The target is a PqqD family protein from unclassified Candidatus Bathyarchaeota.

Target sequence: MVLDRLRRKKPKVPPISRSEFLSIRPVRNPNVKWERRESGDILLRIPLAPPKGISKFVLKMFSVNSREKKIIIPDKIGALVWELCDGKRTLKEISETLQKRYKMMSVEAELSLSTYLNNLSKKGLLGFILPEGASERLKKALEEGKT

Starting minibinder sequence: MSSFLSNLGPNGFFKLILRYAGDSPEERREYIKEVEKILEKRIEKRKKKGKPPSKTIEEALKIVREFLAE

All the structures and effects described here are computed, and none has been confirmed by experiment.

## Step 1: N7S+Y31I

The binder with N7S+Y31I should bind far less avidly than the running best, which for now is the starting design. Binder Asn7, in the N-terminal loop, makes a backbone hydrogen bond to target Lys146. Tyr31, on the binder's second helix, lies against target Val107 and hydrogen-bonds to Glu110, which isoleucine's side chain cannot do. The variant cannot be placed reliably on the target, and we cannot tell which replacement is responsible.

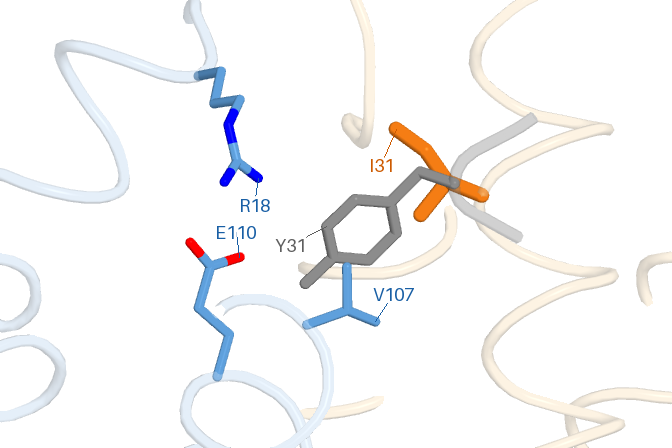
Y31I beside target Arg18, Val107 and Glu110, with the old side chain in gray, the new one in orange and target residues in blue. In every panel, a dashed line is a polar contact in that particular model; the discussion ignores those that don't recur across predictions.

## Step 2: Y31R

Predicted affinity for the Y31R variant drops sharply. Arginine keeps the contact with target Val107 and forms a salt bridge with Glu110, but it also brings its positive charge close to target Arg18. The binder shifts, and contacts with target Ser17, Lys139 and Leu142 go. I would guess that a neutral hydrogen-bond donor sits more comfortably between these opposite charges.

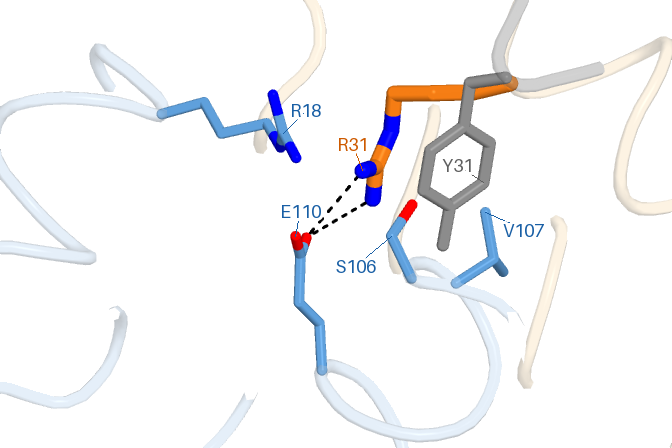
Y31R near target Arg18, Val107 and Glu110, with the old binder laid onto the new pose.

## Step 3: F13Y

For F13Y, the computed verdict is a badly impaired binder. Phe13, on the binder's first helix, is surrounded by target Phe21, Leu91, Ser114, Leu117, Asn118 and Phe128. Tyrosine adds only a hydroxyl, yet no credible complex emerges. Presumably this largely hydrophobic pocket has neither room nor a partner for a polar tip on the ring.

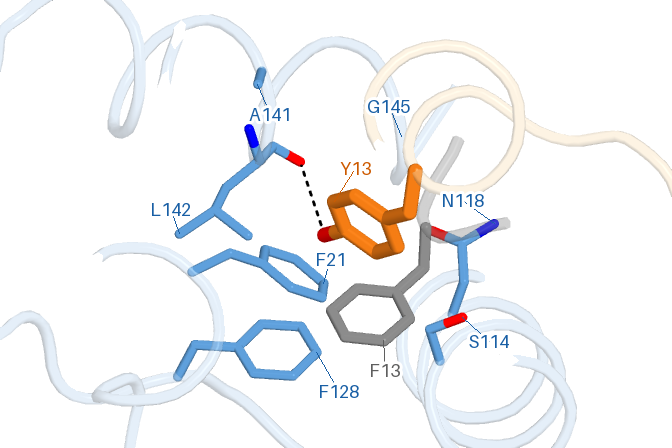
F13Y with target Phe21, Ser114, Asn118 and Phe128.

## Step 4: L16F

In this model, L16F appears to leave the binder much worse at binding. Leu16, on the binder's first helix, touches target Phe21 and Leu142, and phenylalanine touches the same residues. Farther off, binder Asp23 loses contact with target Ser17. The ring may be too bulky here, but the contacts do not explain so large an effect.

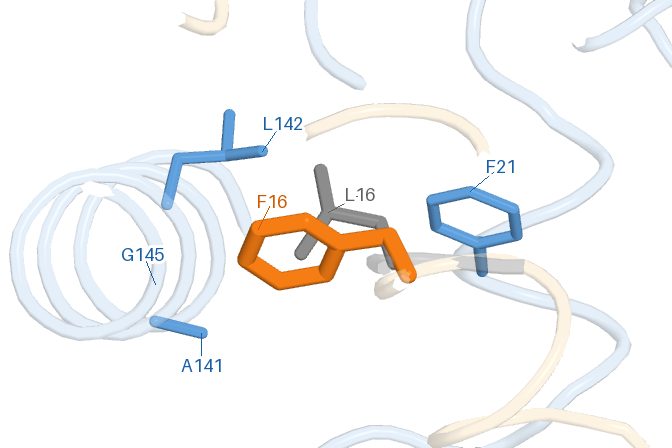
L16F with target Phe21, Ala141, Leu142 and Gly145.

## Step 5: R19T+D23N

The thing to know about R19T+D23N is that it greatly weakens the predicted interaction. Arg19, on the binder's first helix, only grazes the target, and threonine makes no lasting contact. Asp23, in the following loop, rests against target Ser17 and hydrogen-bonds to the backbone of Arg18, whereas asparagine merely brushes Arg18. Binder Ala21 also loses its bond to Arg18, and contacts in the N-terminal loop loosen. A carboxylate may anchor this spot better than an amide, though the replacements are not tested separately.

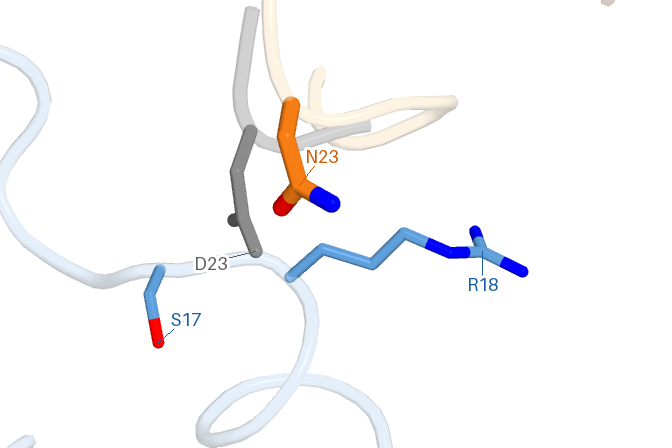
D23N beside target Ser17 and Arg18.

## Step 6: I38V

With I38V, the binder should bind less avidly than the running best. Ile38, on the binder's second helix, lies across target Val107, Glu108 and Leu111. Valine, a carbon shorter, no longer reaches Val107, and binder Leu5 also comes away from target Lys139. Slightly thinner hydrophobic coverage may be the cost in this design.

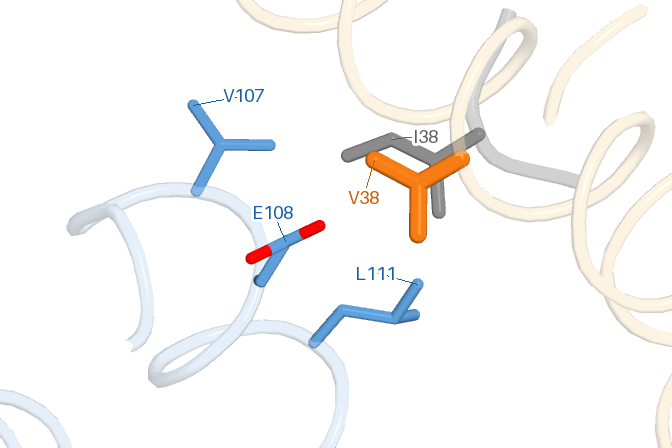
I38V against target Val107, Glu108 and Leu111.

## Step 7: K15E

Predicted affinity for the K15E variant stays about the same. Although position 15 is on the binder's first helix, neither lysine nor glutamate engages the target consistently, which probably explains why reversing the charge matters so little. Binder Leu39 loses contact with target Leu111 at no apparent cost. The replacement is not kept.

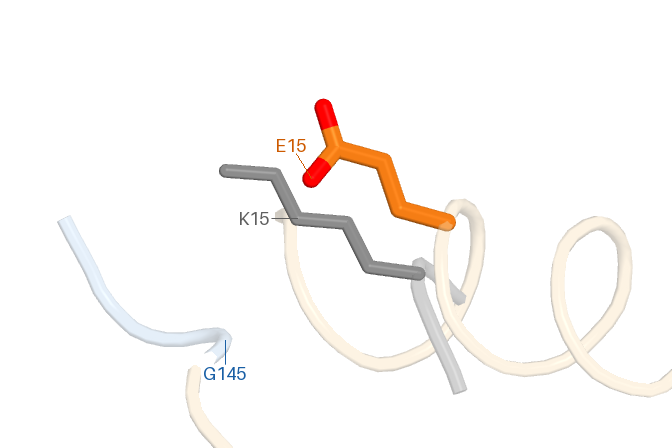
K15E with target Gly145.

## Step 8: A21V

A21V comes out of the calculation as a severely impaired binder. Ala21, just past the binder's first helix, makes a backbone hydrogen bond to target Arg18. With valine there, no dependable binding position is found. Since the bond uses the backbone, I suspect that a branched side chain crowds the turn or disfavors the conformation it needs.

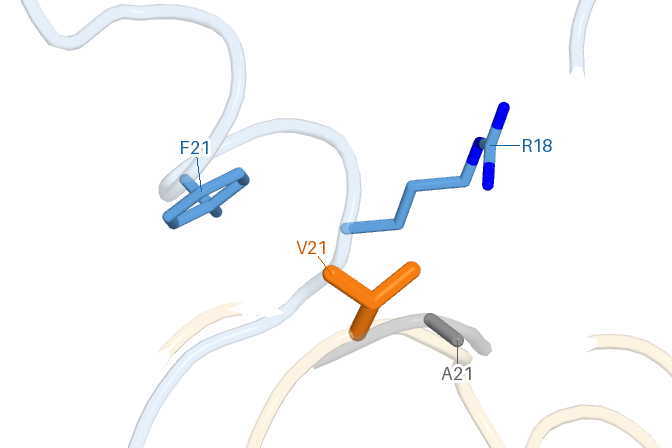
A21V near target Arg18 and Phe21.

## Step 9: A60E

In the model, A60E appears to leave the binder better at binding the target. Ala60, on the binder's third helix, makes no regular contact, but glutamate is long enough to hydrogen-bond to target Thr115. Binder Leu5 and Leu8 give up contacts with target Lys139 and Leu142, respectively, so the new bond seems to outweigh those losses. This variant becomes the running best.

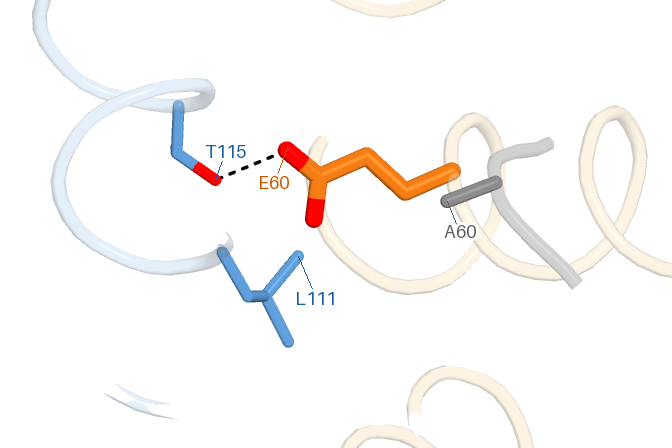
A60E near target Leu111 and Thr115.

## Step 10: S24N

S24N leaves the predicted interaction essentially alone. Position 24 is in the loop between the binder's first and second helices, and neither serine nor asparagine holds on to the target. Exchanging small polar residues away from the interface would be expected to do little. The running best keeps its serine.

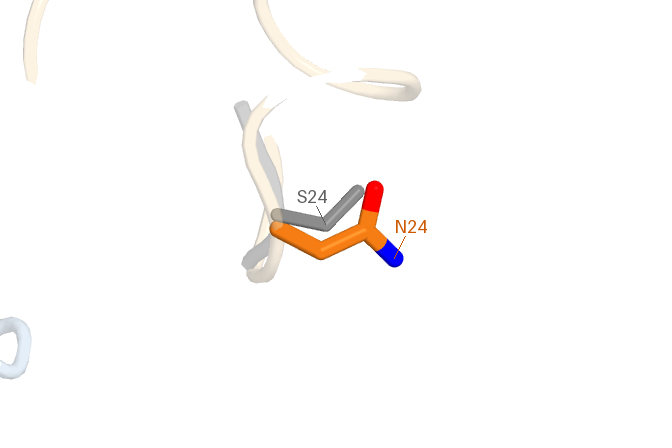
S24N, with no target residue close enough to be drawn.

## Step 11: R42K

The binder with R42K should bind about as avidly as the running best. Arg42, on the binder's second helix, now forms a salt bridge with target Glu108, touches Leu111 and hydrogen-bonds to Ser112. Lysine retains the charge but sustains none of these contacts, so they apparently contribute less than their appearance suggests. Arginine stays.

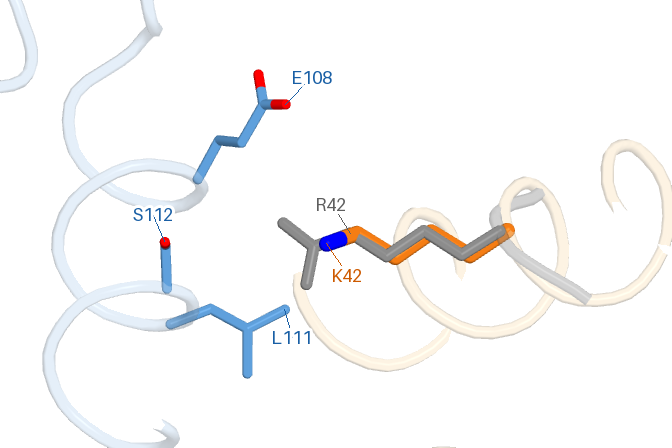
R42K with target Glu108, Leu111 and Ser112.

## Step 12: A21L+V35R

Predicted affinity for the A21L+V35R variant falls steeply, and the complex no longer takes a trustworthy shape. Leucine enlarges binder Ala21, whose backbone bonds to target Arg18. Arginine puts a long, charged side chain where Val35, on the binder's second helix, meets the hydrophobic target Leu111. Either could be responsible, although the result agrees with A21V in suggesting that position 21 needs to stay small.

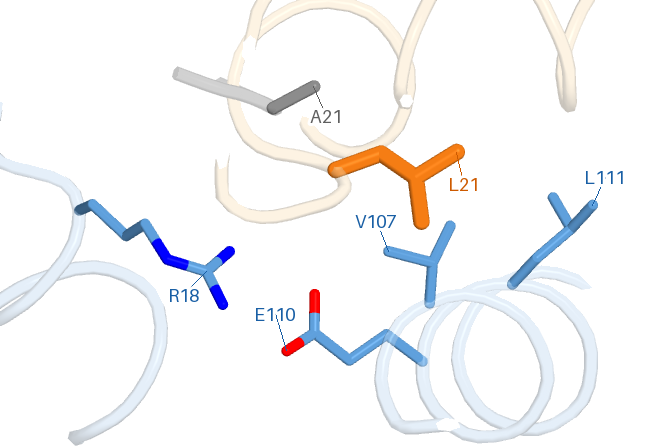
A21L with target Arg18, Val107, Glu110 and Leu111.

## Step 13: I38R

The modelled verdict on I38R is a much poorer binder. Arginine still touches target Glu108 and Leu111 and adds a salt bridge to Glu108, but it gives up isoleucine's contact with Val107. Binder Tyr20 gains a backbone bond to target Arg18, while binder Phe14 loses one to Asn118 and binder Asp23 leaves Ser17. Valine also missed Val107 and cost less, so the extra length or charge probably disturbs the fit.

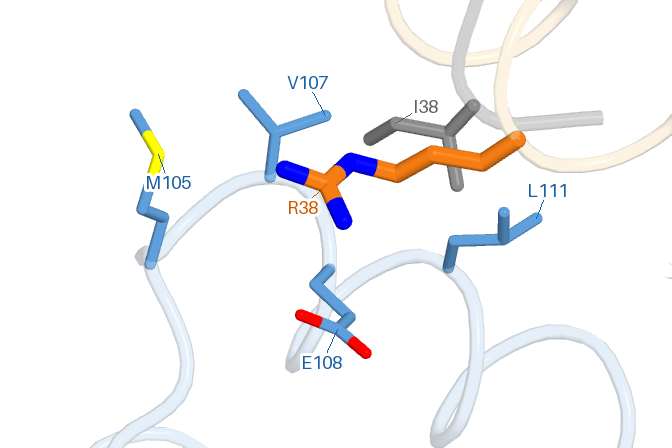
I38R with target Met105, Val107, Glu108 and Leu111.

## Step 14: S3N+I17F

In this model, S3N+I17F appears to improve binding. At binder position 3, asparagine keeps the backbone-to-backbone hydrogen bond with target Leu130, though it loses serine's packing there. On the binder's first helix, Phe17 retains isoleucine's contacts with target Phe21 and Ser114 and extends to Glu110 and Leu111. Binder Ser2 and Phe4 also gain backbone bonds to target Lys139.

The broader ring is an attractive explanation, but the N-terminal loop changes too, so neither replacement can take sole credit. Both join A60E in the running best.

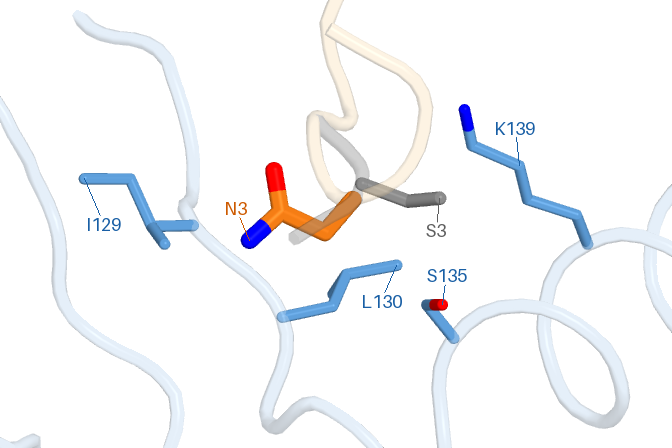
S3N near target Ile129, Leu130, Ser135 and Lys139.

## Step 15: L5F+E34I

L5F+E34I makes no real difference to the predicted interaction. Binder Leu5 pairs its backbone with target Phe128 and leans on Leu130 and Leu142. Phenylalanine preserves the pairing and the Leu130 contact, trading Leu142 for Ile24, Phe128 and Leu138, while binder Phe4 loses target Ile129. On the binder's second helix, Ile34 touches target Val107 just as glutamate does. This looks like an even exchange of hydrophobic contacts, and neither replacement is kept.

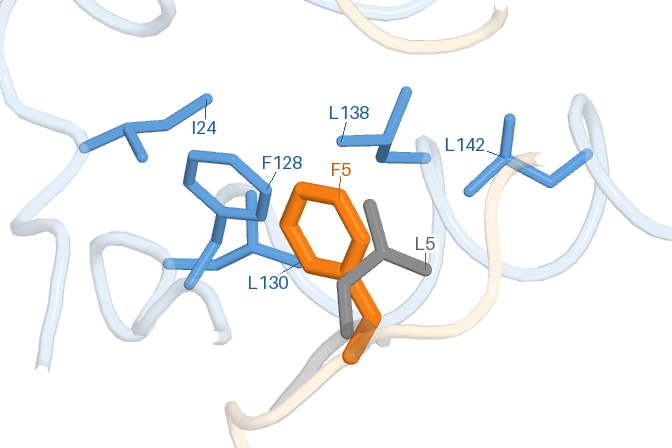
L5F among target Ile24, Phe128, Leu130, Leu138 and Leu142.

## Step 16: E34K

The binder with E34K should hold the target about as well as the running best does. Lysine at binder position 34 meets target Val107 as glutamate does, and binder Tyr31 picks up a contact with target Arg18. Acidic, basic and hydrophobic residues all make the Val107 contact, which suggests that it needs only some aliphatic carbon. Glutamate remains.

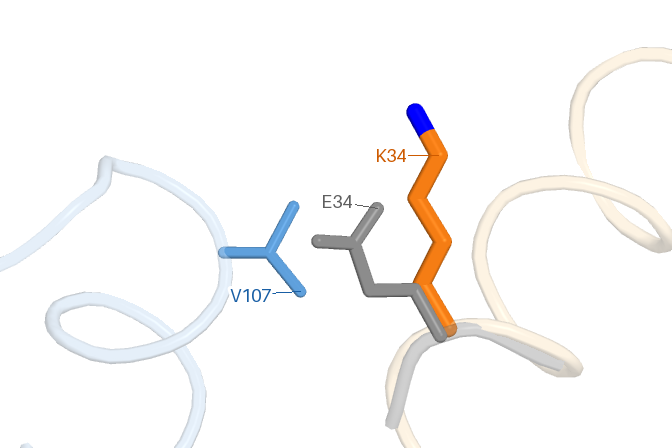
E34K beside target Val107.

## Step 17: L5N+F14P

Predicted affinity for the L5N+F14P variant goes down. Asparagine at binder position 5 loses both the backbone pairing with target Phe128 and the contacts with Leu130 and Leu142. The neighboring binder residues Ser2 and Phe4 lose contacts as well. On the binder's first helix, Pro14 still touches target Asn118 but lacks phenylalanine's contact with Leu111 and its backbone bond to Asn118, perhaps because proline has no amide hydrogen. Binder Phe17 newly reaches target Leu113. Both replacements remove plausible supports, and their shares cannot be separated.

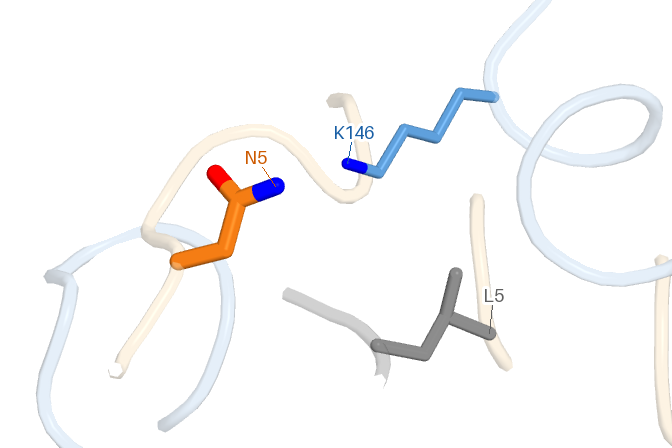
L5N with target Lys146, the old binder laid onto the new pose.

## Step 18: F13L

The computed verdict for F13L is a heavily impaired binder. Leucine still reaches target Phe21, Ser114 and Leu117, but loses Leu91, Phe128 and Asn118, including the backbone bond. Binder Phe4 and Leu5 also shed contacts, and new ones from binder Leu8, Lys15 and Phe17 do not compensate. Taken with F13Y, this suggests a pocket closely matched to phenylalanine, which leucine underfills and where tyrosine's hydroxyl is unwelcome.

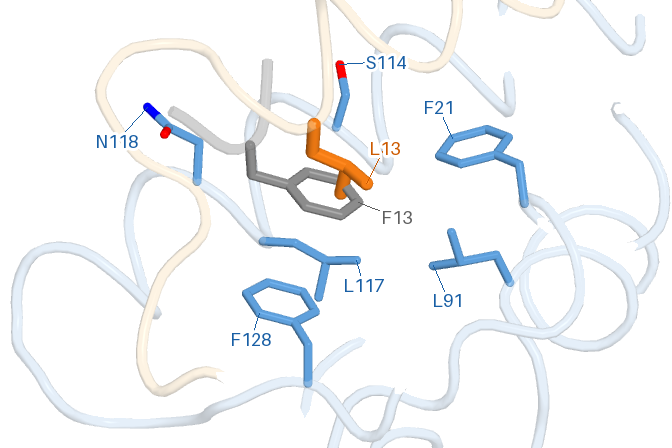
F13L among target Phe21, Leu91, Ser114, Leu117, Asn118 and Phe128.

## Step 19: M1H+I38V

In the model, M1H+I38V appears to leave the binder no better or worse at binding. Binder Met1 only skims target Lys139, and histidine finds no stable partner. Binder Val38 again keeps target Glu108 and Leu111 while losing Val107, and binder Tyr31 gains contact with target Arg18. The penalty from step 6 does not recur, so it seems to depend on context, whether that is M1H or the replacements adopted since. This pair is not kept.

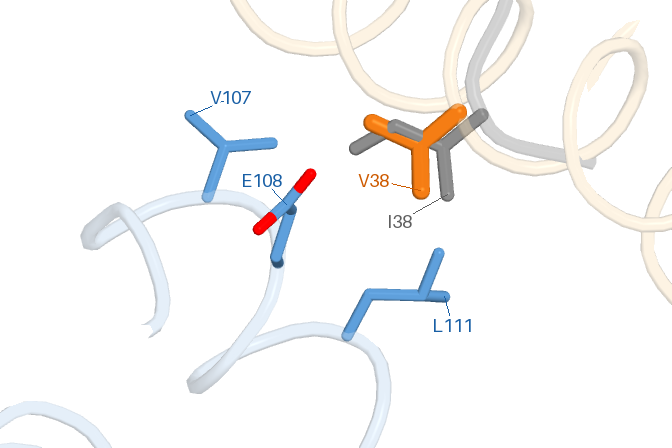
I38V beside target Val107, Glu108 and Leu111.

## The final design

The best design overall carries S3N+I17F+A60E. It is predicted to bind far better than the starting design, and its interface is modelled with confidence.

Final sequence: MSNFLSNLGPNGFFKLFLRYAGDSPEERREYIKEVEKILEKRIEKRKKKGKPPSKTIEEELKIVREFLAE

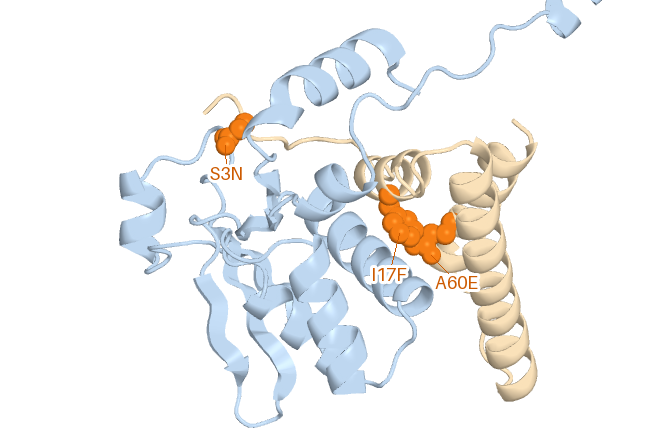
The whole final complex, with the target in pale blue, the binder in pale orange and the side chains that differ from the start as orange spheres.

## What the target wants

The predictions favor an interface centered on the binder's first helix. Phenylalanine at position 13 fills the pocket bounded by target Phe21, Leu91, Leu117 and Phe128, and neither tyrosine nor leucine can stand in. Around it, the backbone of binder residues 10 and 12 to 14 bonds to target Asn118. Leucine is preferred to phenylalanine at binder position 16, while phenylalanine at 17 is favored, at least alongside Asn3.

The binder's N-terminal loop should keep its backbone pairing with target Phe128 and Leu130, apparently helped by Phe4 and a hydrophobic residue at position 5. Near target Ser17 and Arg18, the predictions favor a small residue at binder position 21 and probably aspartate at 23.

On the binder's second helix, they favor Tyr31 facing target Glu110 and aliphatic residues at 35 and 38 over target Leu111, with isoleucine the safer choice at 38. From the third helix, Glu60 adds a useful hydrogen bond to target Thr115. Binder positions 15, 24, 34 and 42 tolerate the replacements tried. Avoid arginine at binder positions 31 and 38, where a new salt bridge comes with a large loss of predicted affinity.